How does a binder grip a helical surface where long, charged side chains lie right beside greasy ones? It has to cover the nonpolar patches without leaving polar groups stranded. Here that surface belongs to a DUF2019 domain-containing protein from Methylocystis, and the binder is a nanobody.

Target sequence: MPAKKRSPFAWIIIERFRQSAKVADFGYQQEDHAMQLAGLRAVDRAAKQLDLVCGPDGRLELVPLLDDPDLSVAVFAAGYLVKRMPERALAVLNDIEQRGHVEVRMTAGSILRRYKKGELDM

Starting nanobody: QVQLQESGGGLVQPGGSLRLSCAASGSIFGIHFVGWYRQPPGKQREWVATIIGVDNKLYADSVKGRFAISRDNAKNTVYLQMNDLKPEDTAVYYCNAHESGSESWGQGTQVTVSS

Predicted complex (target, then binder):
């Protein structure tokens, strides 16, 4: 499906989402909780900025990130999309939970458990 | 693999300021990130700040509002401006450049905050 013309703000916000997911993953790998938490907060802010700035379907700007080769990006994109497009996002989350490195497997598992319980706040 | 060299450390009184520099021997800018870490005496290394791309900057809660990270692409250099320094900021400060599966560290520069 061809991409619509995007707001310049969408491109900046999507890139900040990608970058911040990598920071969170690296913080986890380094056992640096402060870095991990700062990354997680920044990921959340970026996703919510899309909702605010890019119209009622702004969160869907994350869809291309479901195919990102960096699983730390794909796992968060899937988490922030799962309530809106569960079929594709769940497929990504299940795959990462089975075959990802430790951090992304744990993240995928946590998202999947909370989603199934109706407790996901993303 | 890029080589990193820190400079700008020293002895400063509480409330003072220092600016650290991290000079790179090759391009480290783009979607990859460059950060500052510190190792206080007798403690484990801890993250301080990271800059990603041009202006995406993240800080540890302990330095937020006092430290500012920036970059000069023409000089391949990342800076850490440290204001309102406190004795707990005493540490060896390390620069790090990270890209998926690859990272570089500098040798460190000592910052001592003491009256």
């Amino acid at each position: 499906m061809p991409a619509k013309k995007r707001s310049p703000f969408a491109w900046i916000i999507i890139e900040r989402f990608r970058q911040s997911a990598k920071v969170a993953d690296f913080g986890y790998q380094q056992e640096d909780h402060a870095m991990q938490l700062a990354g997680l907060r920044a990921v959340d802010r970026a996703a919510k900025q899309l909702d605010l700035v890019c119209g009622p379907d702004g969160r869907l700007e994350l869809v291309p990130l479901l195919d990102d080769p960096d699983l730390s990006v794909a796992v968060f994109a899937a988490g922030y999309l799962v309530k809106r497009m569960p079929e594709r996002a769940l497929a990504v989350l299940n795959d990462i939970e089975q075959r990802g490195h430790v951090e992304v497997r744990m993240t995928a598992g946590s998202i999947l458990r909370r989603y199934k319980k109706g407790e996901l706040d993303m | 693999q890029v080589q990193l060299q820190e400079s700008g450390g020293g002895l400063v009184q509480p409330g003072g300021s220092l600016r650290l520099s991290c000079a790179a021997s090759g391009s480290i800018f783009g979607i990859h990130f460059v950060g500052w870490y510190r190792q206080p005496p007798g403690k484990q290394r801890e993250w301080v700040a990271t800059i990603i791309g041009v202006d995406n900057k993240l800080y540890a809660d302990s330095v937020k509002g006092r430290f500012a990270i920036s970059r000069d692409n023409a000089k391949n250099t990342v800076y850490l401006q440290m204001n309102d320094l406190k004795p707990e900021d005493t540490a060896v400060y390390y620069c790090n450049a990270h890209e998926s599966g690859s990272e570089s560290w500098g040798q460190g520069t000592q910052v001592t905050v003491s009256s």

Every structure and outcome below is a computed prediction, and none comes from an experiment. Residues are numbered sequentially along each chain, without an antibody numbering scheme. All mutations are in the binder. Each mutant is made from and compared with the reference, the best design so far, which is initially the starting nanobody.

## Mutant 1: F33Y

Binder F33, in CDR1, rests against target K22, V23, F26 and M35. What does adding a hydroxyl do?

Result: The mutant comes out behind in the prediction. It has no reliable pose, so the cause is unclear.

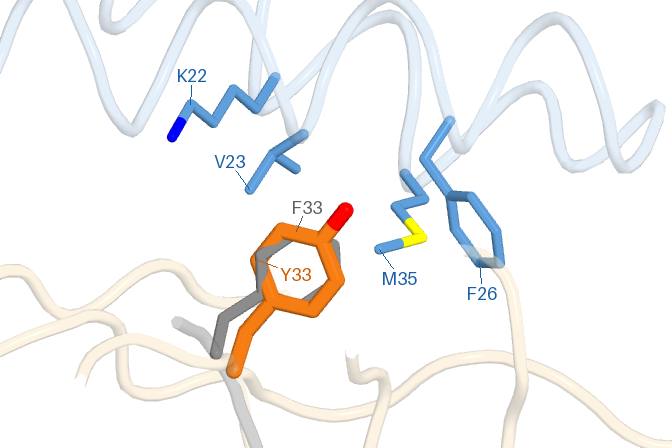
F33Y beside target K22, V23, F26 and M35, with the old side chain gray, the new one orange and target residues blue. Throughout, dashed lines are the polar contacts of just the one model drawn; the text goes by what most predictions agree on, which may be fewer bonds.

## Mutant 2: N56K

In CDR2, N56 hydrogen-bonds to target Q19. How does lysine compare?

Result: N56K is predicted to destabilize the complex greatly, and its placement is uncertain. Repulsion from nearby target arginines, such as R16, is a plausible cause.

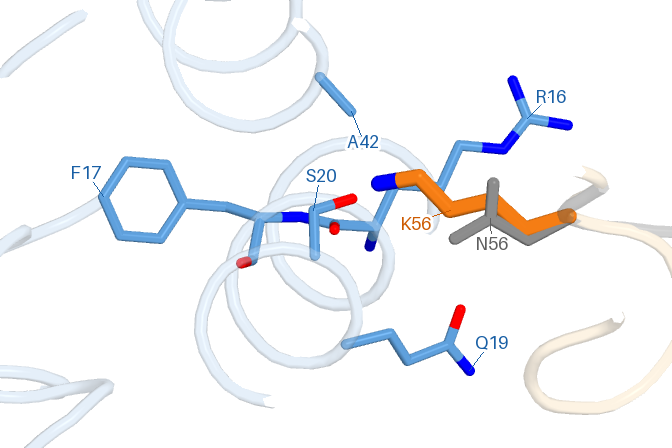
N56K laid onto the earlier design's pose, near target R16, Q19, S20 and A42.

## Mutant 3: F33Y/N56E

What if the ring on target K22, V23, F26 and M35 becomes tyrosine while the amide bonded to target Q19 becomes glutamate?

Result: The pair comes out ahead in the prediction and becomes the reference. E56 forms a salt bridge with target R45, and Y33 lies against target K22 and V23. Since F33Y alone falls behind, the glutamate probably drives the gain, though the two may cooperate.

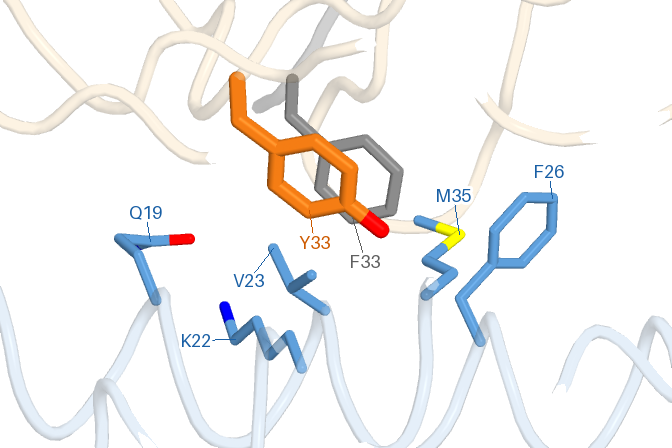
F33Y in the double mutant, with target Q19, K22, V23, F26 and M35.

## Mutant 4: H32D

Binder H32, in CDR1, touches and hydrogen-bonds to target Q19. What happens with aspartate there?

Result: H32D is predicted to stabilize the complex and is carried forward. The aspartate forms salt bridges with target R18 and K22, while the backbone of binder G53 gains a hydrogen bond to target Q19. Matching the local positive charge likely explains the gain.

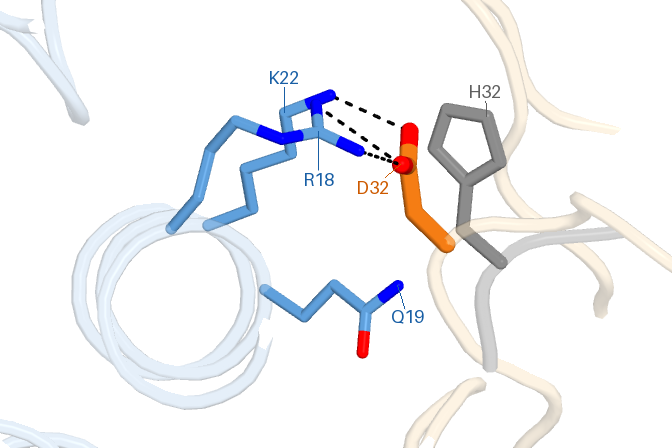
H32D with target R18, Q19 and K22.

## Mutant 5: I52L

I52, in CDR2, contacts target Q19, S20 and V23. Does moving the side chain's branch point matter?

Result: The prediction puts I52L far ahead, making it the reference. L52 itself lies only against target Q19, but binder V54 gains packing on target I12 and Q19. Binder D32 loses its bridge to target R18. Leucine may let the loop settle better, although the contacts do not fully explain so large a gain.

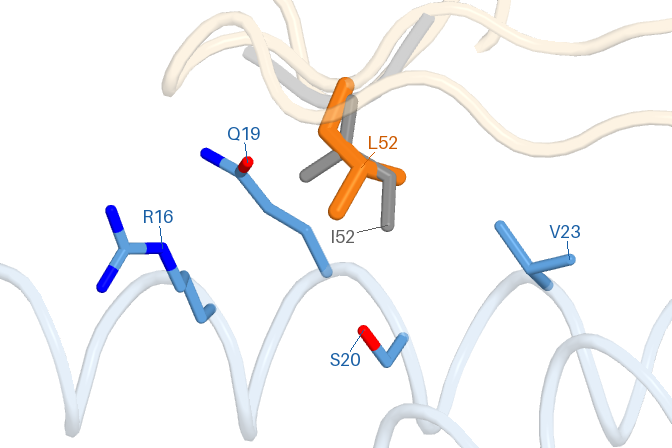
I52L with target R16, Q19, S20 and V23.

## Mutant 6: D32R

Binder D32 lies against target K22 and forms a salt bridge with it. What follows from reversing its charge?

Result: D32R falls far behind in the prediction. The nanobody adopts a different pose, with R32 hydrogen-bonded to target Q30. Target K22 and R18 probably repel the arginine from the original site.

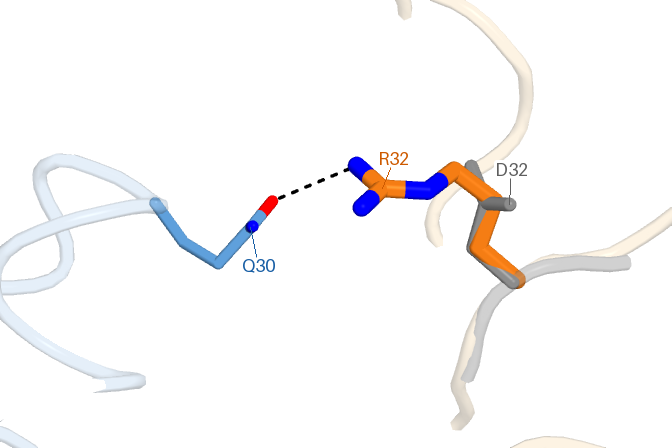
D32R and target Q30, with the old binder laid onto the new pose.

## Mutant 7: Y33F/E56R

Y33 now contacts target K22, V23 and M35, and E56 bridges target R16 and R45. How do phenylalanine and arginine fare in their places?

Result: A large destabilization is predicted, with no dependable pose. The mutations are not tested separately, but a positive charge between two arginines is the likelier culprit, in keeping with N56K.

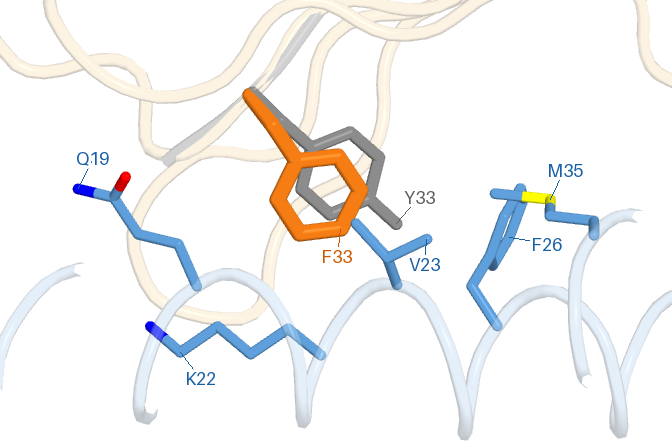
Y33F in the double mutant, laid onto the earlier design's pose near target K22, V23, F26 and M35.

## Mutant 8: Y33F/H98L

Y33 sits on target K22, V23 and M35, while H98, in CDR3, touches target F26. What if both become less polar?

Result: The prediction is about level, so the reference stands. F33 adds target F26 to its contacts, L98 lies on target K22 instead of F26, and binder V54 loses target I12. Neither the hydroxyl nor the histidine seems essential, unless opposing effects cancel.

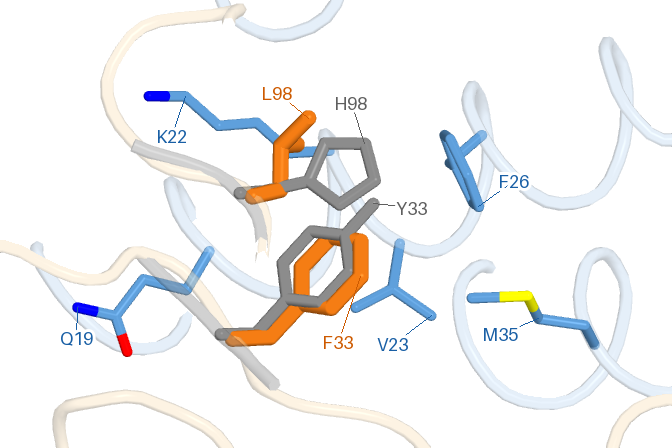
Y33F/H98L with target Q19, K22, V23, F26 and M35.

## Mutant 9: G53R

G53, in CDR2, hydrogen-bonds to target Q19 through its backbone. What does a long, charged side chain do here?

Result: Predicted stability is essentially unchanged, and the mutation is not kept. R53 preserves the backbone bond, packs against target Q19 and bridges to target E15, but it also approaches target R18. Attraction and repulsion may offset each other.

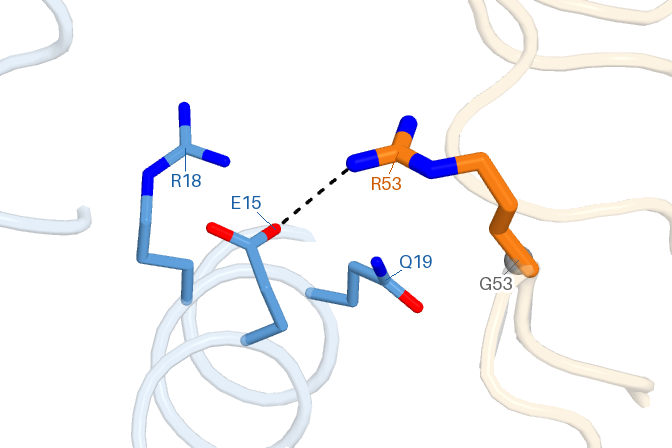
G53R with target E15, R18 and Q19.

## Mutant 10: E56W

E56 rests on target R16 and pairs with both target R16 and R45. How does a large aromatic ring compare?

Result: E56W comes out far behind in the prediction. The tryptophan contacts target R16, A42, R45 and Q49 and hydrogen-bonds to target S20. However, both of the glutamate's salt bridges are gone, and binder V54 loses its packing on target I12 and R16 and its backbone bond to Q19. Broader contact apparently cannot repay those losses.

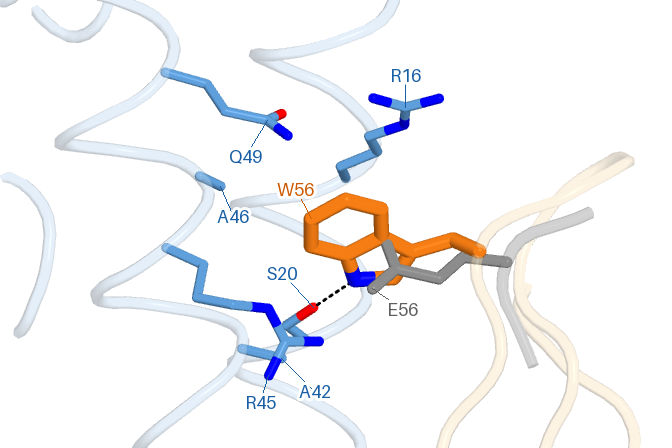
E56W with target R16, S20, A42, R45 and Q49.

## Mutant 11: D32I/V54A

Binder D32 pairs with target K22. V54, in CDR2, covers target I12, E15, R16 and Q19, with a backbone bond to Q19. What do isoleucine and alanine change?

Result: Together they are predicted to destabilize the complex severely, and no trustworthy pose emerges. Losing the charge, shrinking the valine or both could be responsible.

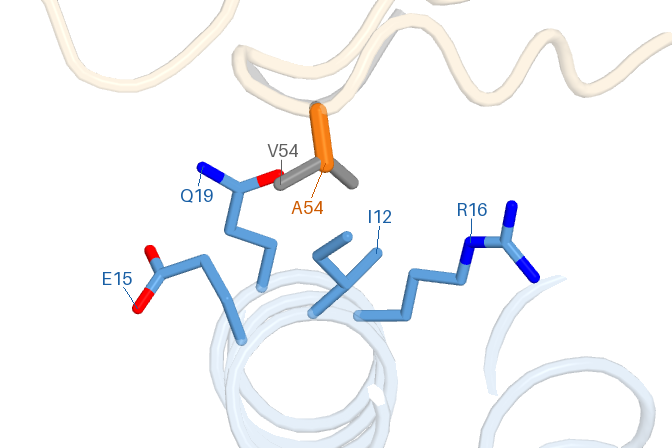
V54A in the double mutant, with target I12, E15, R16 and Q19.

## Mutant 12: D32N

Asparagine is nearly the shape of aspartate but is neutral. How does it fare in place of binder D32, the partner of target K22?

Result: D32N trails the reference in the prediction. N32 still touches target K22 but cannot form the salt bridge, which suggests that the charge itself contributes.

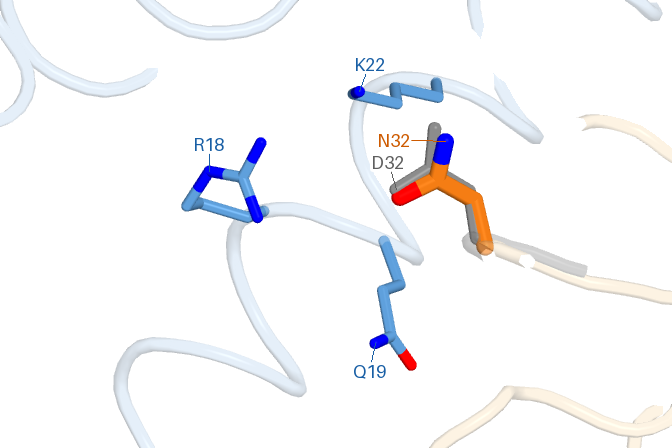
D32N with target R18, Q19 and K22.

## Mutant 13: Y33W/L52F

Y33 meets target K22, V23 and M35, and L52 meets target Q19. What happens when both grow?

Result: The prediction places this mutant far behind. W33 adds target F26 to its contacts and F52 adds target V23, but binder Y37 loses target F26 and M35, and binder K64 comes near the like-charged target R41. The extra bulk may shift the binder, though neither mutation can be singled out.

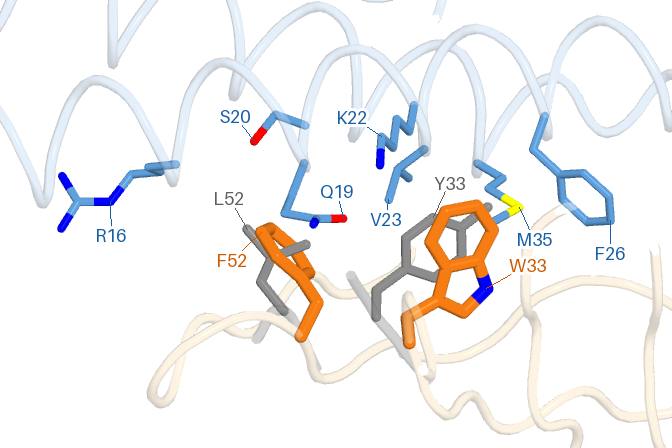
Y33W/L52F with target Q19, K22, V23, F26 and M35.

## Mutant 14: Y33N

What if the ring of Y33, lying on target K22, V23 and M35, gives way to a small amide?

Result: Y33N is predicted to destabilize the complex. N33 only grazes target Q19 and V23, probably leaving the nonpolar patch poorly covered.

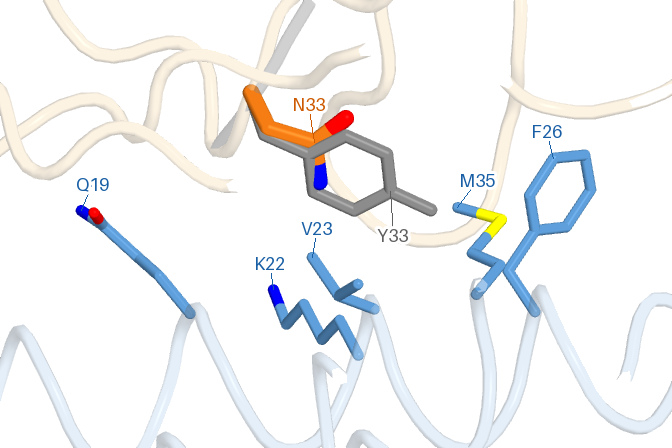
Y33N with target Q19, K22, V23, F26 and M35.

## Mutant 15: L58F

L58, in CDR2, makes only faint contact with target V23, A38, A42 and R45. What does phenylalanine do in that space?

Result: L58F ends up far behind in the prediction, without a credible pose. The space may be too tight for a rigid ring, but there are no reliable contacts to confirm this.

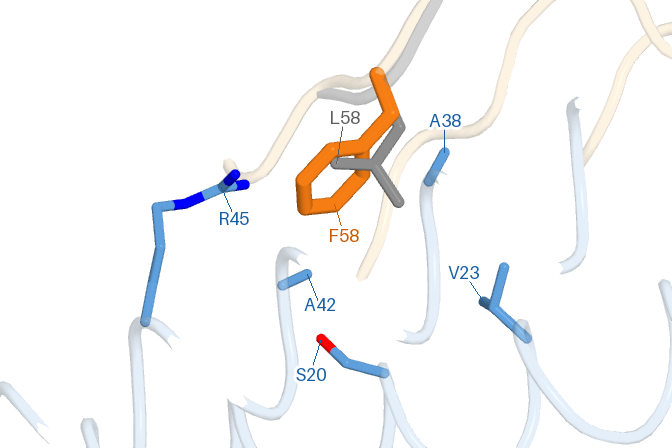
L58F laid onto the earlier design's pose, near target V23, A38, A42 and R45.

## Mutant 16: D32Y

Aromatic rings can lie along lysine side chains. How does tyrosine compare with binder D32, which both touches and pairs with target K22?

Result: The complex is predicted to be much less stable. Y32 packs against target K22 with no salt bridge, and binder Y37 loses target F26. Missing charge and added bulk probably both count, since the similarly neutral but smaller asparagine costs less.

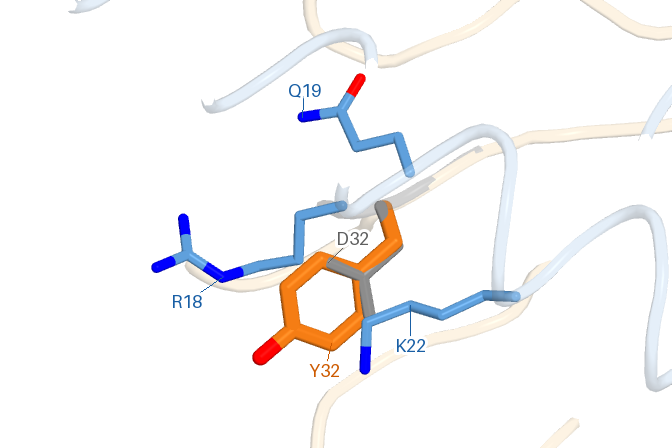
D32Y with target R18, Q19 and K22.

## Mutant 17: E103F

E103, in CDR3, touches target F26. What comes of placing a second phenylalanine here?

Result: E103F runs about even in the prediction and is not kept. F103 makes no lasting target contact, and binder R45 loses its hydrogen bond to target Q30. These contacts seem to contribute little.

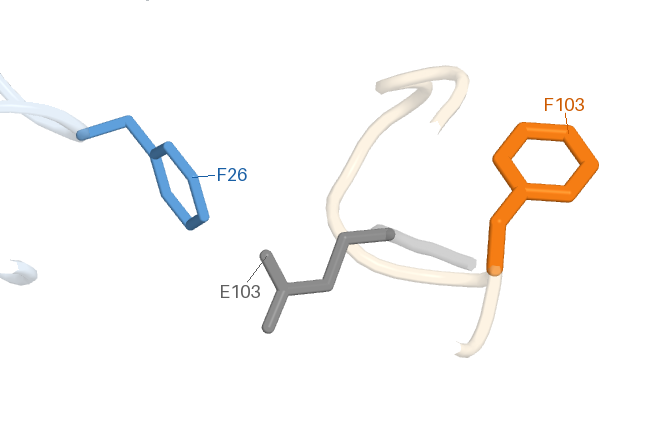
E103F with target F26.

## Mutant 18: N96L

N96, in CDR3, only brushes target F26. How does leucine compare?

Result: The prediction shows no real change, and the reference stays. L96 packs against target F26, but binder Y37 and H98 lose their contacts with it, and H98 now touches target K22. The new packing appears merely to replace the old.

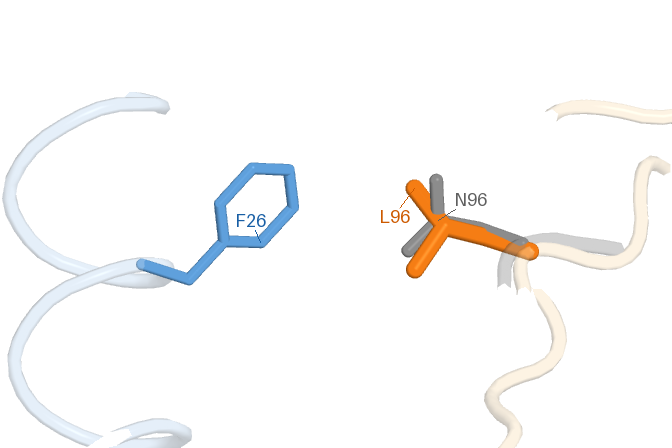
N96L with target F26.

## The best design

The best design is mutant 5, which carries H32D/F33Y/I52L/N56E. It comes out far ahead of the starting nanobody in the prediction, and its interface is modelled with confidence.

Final nanobody: QVQLQESGGGLVQPGGSLRLSCAASGSIFGIDYVGWYRQPPGKQREWVATILGVDEKLYADSVKGRFAISRDNAKNTVYLQMNDLKPEDTAVYYCNAHESGSESWGQGTQVTVSS

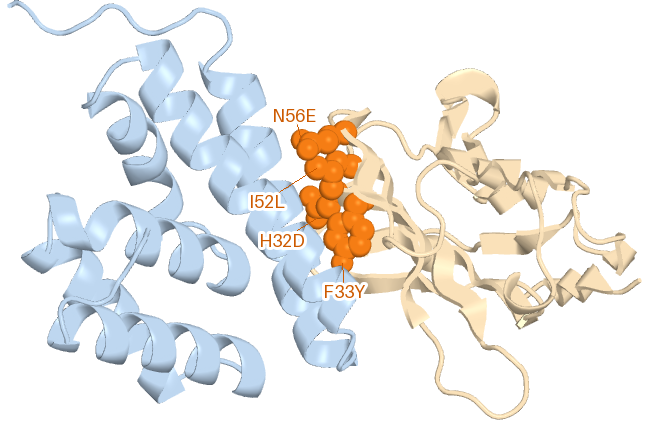
The final complex, with the target pale blue, the binder pale orange and the side chains that differ from the start as orange spheres.

## What this target wants

The predictions favor acidic side chains at two binder positions: aspartate at 32, facing target K22, and glutamate at 56, between target R16 and R45. Position 33 suits tyrosine, and probably phenylalanine, over target K22, V23 and M35. In CDR2, leucine is favored at 52, with V54 covering target I12, E15, R16 and Q19, and the backbones of 53 and 54 bonding to target Q19.

The framework supplies further modelled contacts, untested by mutation. Binder W47 lies on target A34, M35 and A38, Y37 on target F26 and M35, and W105 on target F26. The mutants at binder positions 53, 96, 98 and 103 bring no predicted gain.

The predictions argue against positive charge or large rings at binder positions 32 and 56, a small polar residue at 33, phenylalanine at 58, and enlarging 33 and 52 together. On this surface they favor matched charges and moderately sized side chains over added bulk, even when that bulk touches more of the target.